# Minibinder mutations against a Roseobacteraceae 4VR domain protein

The target was a 4-vinyl reductase (4VR) domain-containing protein from Roseobacteraceae, and the binder was a helical miniprotein of 64 residues. All structures and changes in binding described here were computed, and none was measured.

Target sequence: MAEPRVGPNAILQTMEALTELGGMDLTRRVFSAAGLLPLLEAPPSEMVPEVWASDLHRTITTELPAVEAARVAADGGHRTGFYILENRIPAVARTLLQLLPGSVAGSILLRAIERHAWTFAGSAEVAIEIGTPMYFFIYDNPLAIPGCPWHCAVFETLFRRLVSPHTRVAHTCCCANGADACVFEIDIRRGA

Starting design: METEAERIFRIIRRVLRRHIDEFSEEFRRESERFVRRFRGRPSLELLIDFVIFPIEFEDRRFFQ

A model of the two together, with the target as the first chain:
């Protein structure tokens, strides 16, 4: 039976964010506490078991004060968003999104994220609502932590760079707080 | 007065012209198909599929 898997960015970019915050000493401590220390010696280059990513993200919340945990998660999300921009979205697609009307570009990007959600949501079901604002739903989110700053940062990075620099993302329901779904409200706006 | 579909089509033609030397043979064929279909009956669904096509092509190559 195949285990659920997610992309390695949830681990790799979080590793970089931890190292930026507190060096290799902090990174080793957190990975050791998560039971993932071997990944520092051999960083993953392929899909990883979903449980590795969920364990790492949860361990950050137990090993760091809440403000620092949120900062690390958000930094990892921003790094993940920039990786996607540079490595997974071809130039023609980026240019089209940036030149199309904002509501149209936003609708396209939201659908693209939905179609590729298995890379970060693993076994979780996802849903979207196109509109003003837009919504992204992750049911039983395996990577949920309070506030889901990693996910918010990924969405912010992608929408701000491809659709509108004033995009705001709000996390209105969270699986880490007992909700059935993490709900991300994505509000695109014209720049000043 | 230009319709929204006409504005979108003009943007698409400009971007395609700018990037044409970068296209794979497969994306070139998809671009030609899209231009015909969108001109005939514009829809958001066609546009979504077209913009996502090169992203899905990269993923298929990566995960095959």
């Amino acid at each position: 039976m195949a285990e659920p898997r997610v992309g390695p960015n949830a681990i790799l970019q979080t590793m970089e964010a931890l190292t930026e915050l507190g060096g290799m000493d902090l990174t080793r401590r957190v990975f050791s506490a998560a039971g993932l220390l071997p990944l520092l010696e051999a960083p993953p280059s392929e899909m990883v078991p979903e449980v590795w990513a969920s364990d790492l993200h949860r361990t950050i919340t137990t090993e760091l004060p809440a403000v620092e945990a949120a900062r690390v998660a958000a930094d990892g999300g921003h790094r993940t968003g920039f990786y996607i921009l540079e490595n997974r979205i071809p130039a023609v697609a980026r240019t089209l999104l940036q030149l199309l009307p904002g509501s149209v570009a936003g609708s396209i990007l939201l659908r693209a994220i939905e179609r590729h959600a298995w890379t970060f949501a693993g076994s979780a079901e996802v849903a979207i609502e196109i509109g003003t604002p837009m919504y992204f739903f992750i049911y039983d989110n395996p990577l949920a932590i309070p506030g889901c700053p990693w996910h918010c940062a990924v969405f912010e990075t992608l929408f701000r760079r491809l659709v509108s620099p004033h995009t705001r993302v709000a996390h209105t329901c969270c699986c880490a707080n007992g909700a059935d779904a993490c709900v991300f409200e994505i509000d695109i706006r014209r720049g000043a | 007065m230009e319709t929204e579909a006409e504005r979108i089509f003009r943007i698409i033609r400009r971007v395609l012209r700018r990037h044409i030397d970068e296209f794979s043979e497969e994306f070139r064929r998809e671009s030609e198909r899209f231009v015909r279909r969108f001109r005939g009956r514009p829809s958001l669904e066609l546009l979504i599929d077209f913009v996502i096509f090169p992203i899905e092509f990269e993923d298929r190559r990566f995960f095959q």

The starting design lay along a largely hydrophobic surface. From binder helix 1, I8, I11 and V15 covered target T95, L96 and L99 to P101, while H19 hydrogen-bonded to target T95. Binder F23 and F27 met target V92. Helix 3 stretched from target I108 to P90, with binder D49 and E56 forming salt bridges to target R115.

## Helices 1 and 3 on the hydrophobic face

R18M+D49Q ranked far worse than the starting design, and no reliable pose emerged. Binder R18 had only grazed target T95 and L99, whereas D49 had paired with target R115. Neutral glutamine cannot form that salt bridge, which may have contributed.

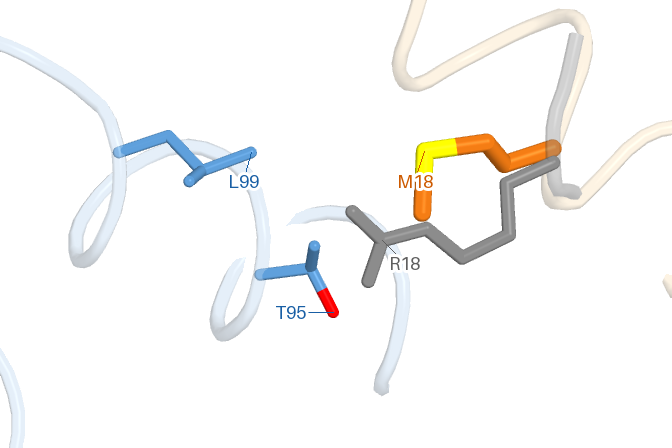
R18M beside target T95 and L99, with the old side chain in gray, the new one in orange and target residues in blue. Dashes in these pictures mark polar contacts in a single prediction; the discussion ignores those that don't recur across predictions.

I52L+F62G left predicted affinity about the same and was not kept. Binder I52 had rested on target R111, A112 and R115, but leucine held only A112. Position 62 exchanged a faint contact with target R88 for faint ones with E46 and M47. The pose shifted, adding backbone hydrogen bonds involving target H116 and R88 while losing packing on L96 and the salt bridge from binder E56. These changes may have offset each other.

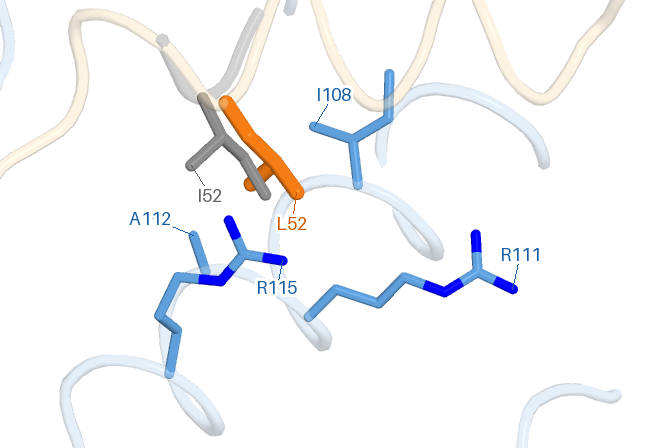
I52L with target I108, R111, A112 and R115.

Predicted affinity decreased sharply with I52Q+I55T, which could not be placed with confidence. The binder's isoleucines had covered target R111, A112 and R115 from position 52, and I89 and P90 from position 55. Polar replacements probably suited these surfaces poorly, since even arginine offers a hydrocarbon stem for packing.

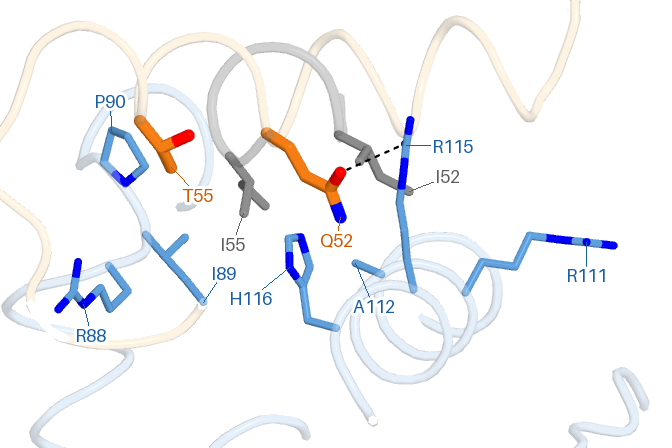
I52Q+I55T near target I89, P90, R111, A112 and R115.

E4Y+L44Y was expected to reduce affinity greatly and gave no dependable pose. Binder E4 had brushed target P101 and V104, and L44 had brushed V104 and S107. Such light contacts do not explain the result, though tyrosine may have been too bulky.

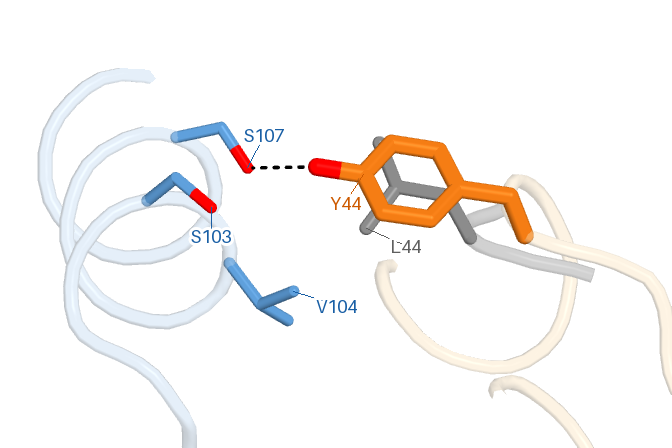
L44Y beside target S103, V104 and S107.

I12F+F50Y also ranked far worse, with its placement uncertain. Binder F50 had packed against target L96, which I12 touched lightly. A larger ring at 12 or an added hydroxyl at 50 could have disturbed this nonpolar region.

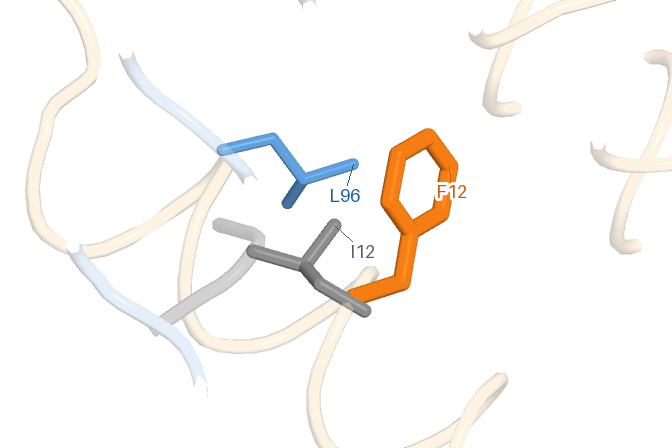
I12F next to target L96.

## The loops and the C-terminal tail

With F23L+F62G, predicted affinity increased greatly, and this mutant became the best design so far. Binder L23 retained the phenylalanine's contact with target V92, while G62 made no lasting contact. The pose shifted: the backbones of binder I55 and E56 hydrogen-bonded to target H116 and R88, respectively, and binder F57 reached target I84. Binder F50 and V51 left target L96, and E56 lost its salt bridge.

The same changes had accompanied I52L+F62G, suggesting that flexible glycine let the tail settle differently. Only the present pair improved the ranking, however, so glycine alone cannot be credited.

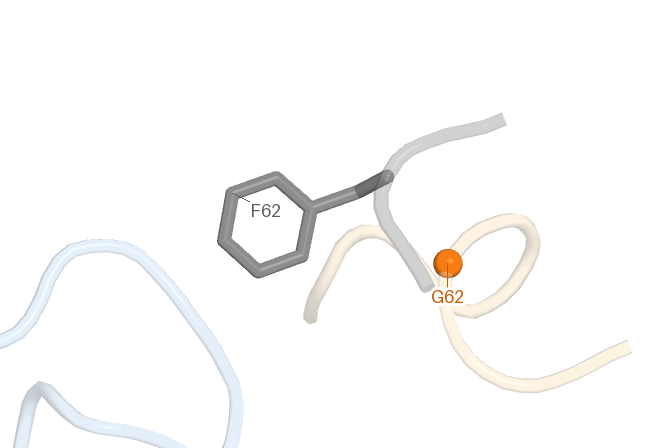
F62G, with the old binder laid onto the new pose and no target residue near enough to draw.

F34R+Q64W ranked far below the new best design so far. Neither original residue had a steady target contact. Binder R34 grazed target P90, while W64 packed among target I84, T119, F120, W150, V154 and F155, with backbone hydrogen bonds to N9 and T119. However, the pose moved, costing binder I8, I11 and L47 their contacts with target P101, L99 and I108. Anchoring the tail may have come at the helices' expense.

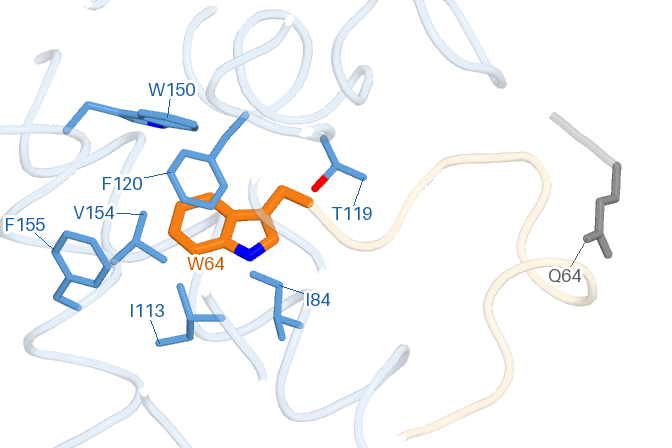
Q64W among target I84, F120, W150, V154 and F155, with the old binder laid onto the new pose.

A large decrease in predicted affinity followed I8N+Q64W, which had no convincing pose. Binder I8 had covered target L100 and P101, a poor setting for polar asparagine. Because Q64W appeared in the previous mutant too, either mutation could have been responsible.

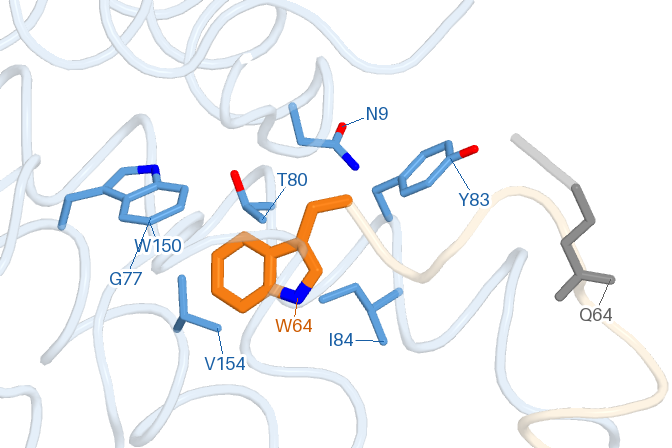
Q64W near target Y83, I84, W150 and V154, with the mutant laid onto the earlier design's pose.

E58T+R60Y was expected to reduce affinity substantially. In the best design so far, binder E58 packed on target G7, P8, M47 and T119, hydrogen-bonded to N9 and formed a salt bridge with R88. Short, uncharged threonine merely grazed T119, a plausible source of the loss. Position 60 moved from target W118 to L12 as the pose shifted.

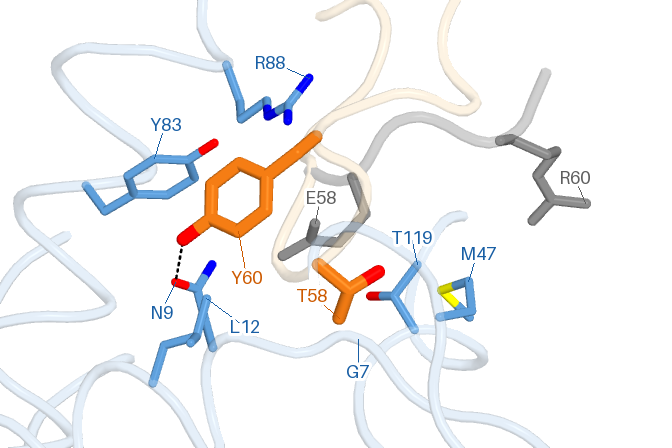
E58T+R60Y with target G7, N9, L12, M47, R88 and T119.

## Between target V92 and R115

I52L+P54M ranked better and was carried forward as the best design so far. Binder L52 kept target A112 and R115 but released R111. Where P54 had met target P90, methionine reached V92, A93 and L96. In the shifted pose, binder V15, R18 and L44 gained packing on target V92, T95 and S107, although the D49 salt bridge was lost. Methionine's long, flexible side chain plausibly suited the hydrophobic patch, but it was never tested alone.

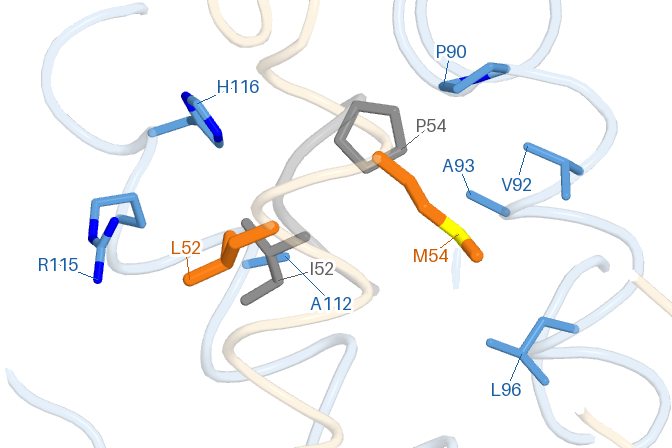
I52L+P54M with target P90, V92, A93, L96, A112 and R115.

Predicted affinity decreased steeply for E22L+E56W. Binder position 22 lost its slight contact with target A91 and V92. In the best design so far, E56 formed a salt bridge with target R115 and a hydrogen bond with H116. Tryptophan packed on both and kept a hydrogen bond, but lacked the charge, which may have mattered more.

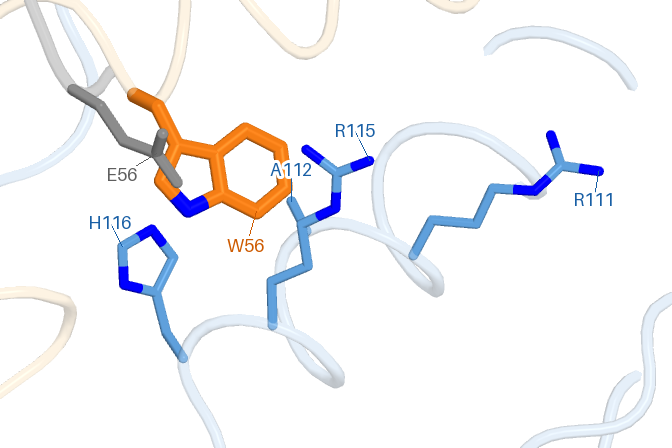
E56W with target R111, A112, R115 and H116.

F27L+E56S likewise ranked far worse. Binder L27 no longer held target V92 as phenylalanine had, and S56 scarcely touched target R115 and H116. With both a large and a small neutral replacement faring poorly, an acid seemed preferable at 56, although each came with another mutation.

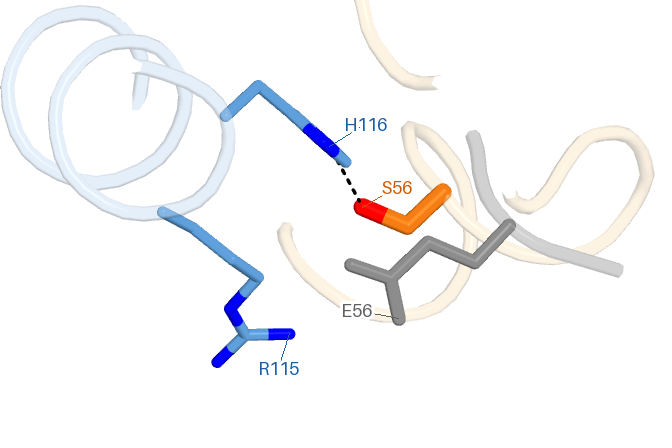
E56S beside target R115 and H116.

## Packing from target V92 to R111

L16V+F27M was expected to reduce affinity. Binder V16 lost leucine's light touch on target V92, and M27 lost the ring's packing there. Binder V15, R18 and H19 also gave up contacts with target V92, T95 and A91. The same losses had accompanied F27L+E56S, suggesting that phenylalanine helped to seat helix 1.

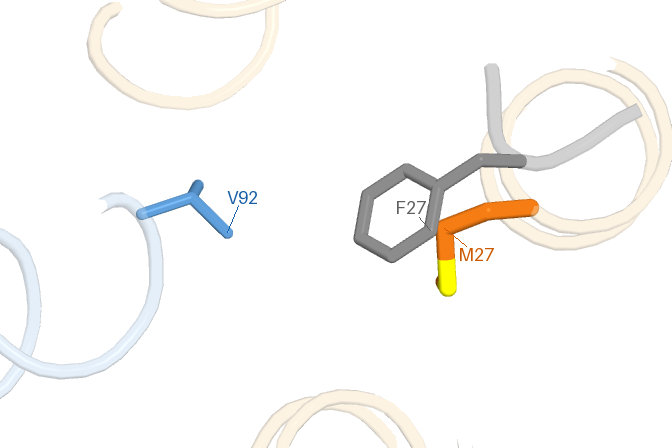
F27M near target V92.

For L16A+R18T, the decrease in predicted affinity was large. Neither shorter side chain kept a steady target contact, whereas binder R18 had lain against target T95 and L16 had brushed V92. Binder F27 also left target V92, so trimming helix 1 may have loosened the surrounding packing.

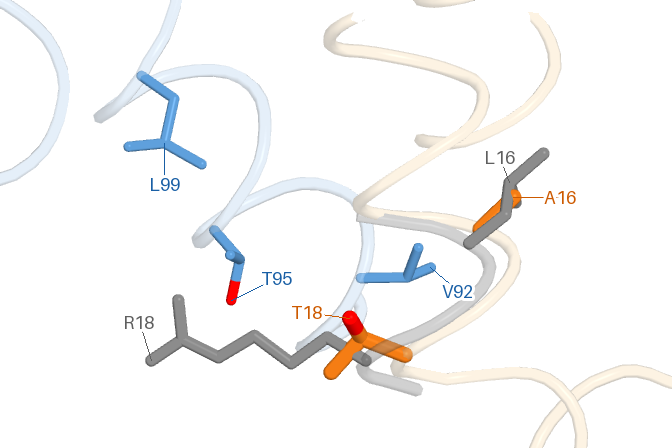
L16A+R18T with target V92, T95 and L99.

I12Y+M54F ranked much worse. Binder Y12 packed on target L96, which isoleucine had only grazed, while F54 kept target V92 and A93 but lost L96. Binder I11, V15 and R18 lost contacts with target L99, V92 and T95. The rigid rings may have pushed helix 1 out of position.

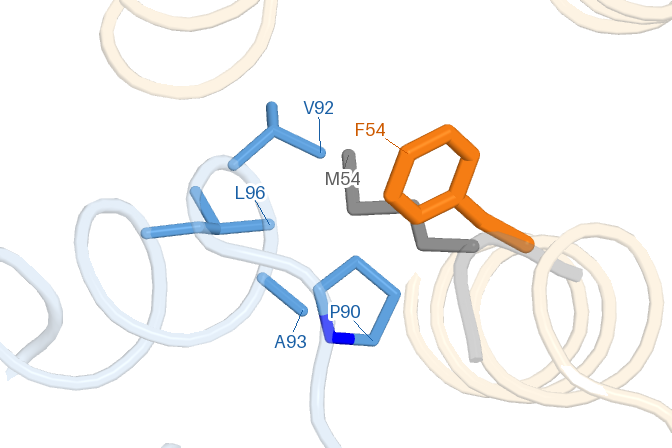
M54F with target P90, V92, A93 and L96.

Predicted affinity decreased with I48W+G62Q. Binder W48 covered target I108 and R111, just as isoleucine had. Q62 grazed only target R88, whereas glycine had also brushed H116, W118 and T119. Binder L44 and F63 lost packing on target S107 and I84, possibly because of added bulk at 48 or a less flexible tail.

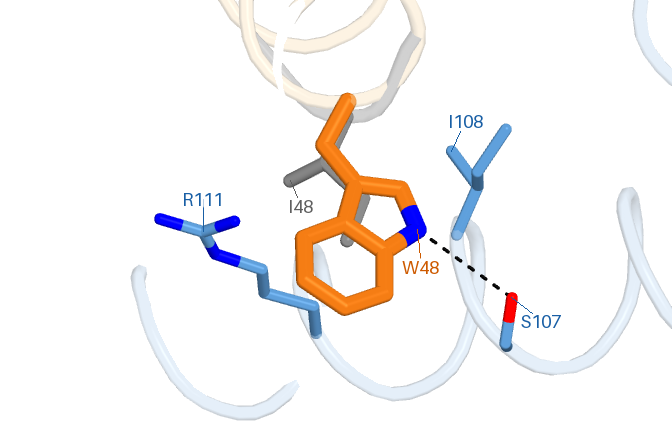
I48W beside target S107, I108 and R111.

## The complete interface

The best design overall carried F23L+I52L+P54M+F62G. It ranked far better than the starting design, and its interface was predicted with confidence.

Final design: METEAERIFRIIRRVLRRHIDELSEEFRRESERFVRRFRGRPSLELLIDFVLFMIEFEDRRGFQ

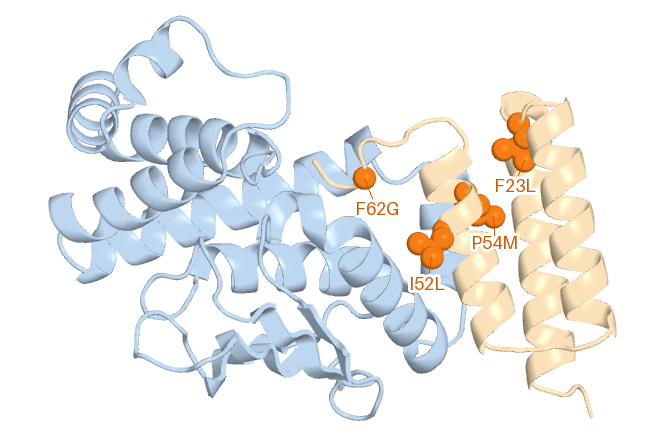
The final complex, with the target in pale blue, the binder in pale orange and side chains that differ from the start as orange spheres.

The predictions favored continuous hydrophobic coverage, mostly from aliphatic side chains. Binder I8, I11 and V15 covered the target from V92 to P101, supported by L23, F27 and flexible M54 around V92. Binder R18 and H19 supplied packing and a hydrogen bond at target T95. Binder L47, I48, V51 and L52 covered target I108 to R115.

Acids suited the target's arginines, with binder E45, E56 and D59 pairing with R111, R115 and R88, respectively. In the tail, the favored design had glycine at 62, F63 against target I84, I89 and I113, and a backbone hydrogen bond from Q64 to target N9.

The predictions argued against polar residues at binder positions 8, 52 and 55, removing the acid at 56, replacing F27, shortening R18 and adding bulky aromatics, even ones that made new contacts. Because every mutant carried a pair of mutations, these preferences for individual positions remain inferences.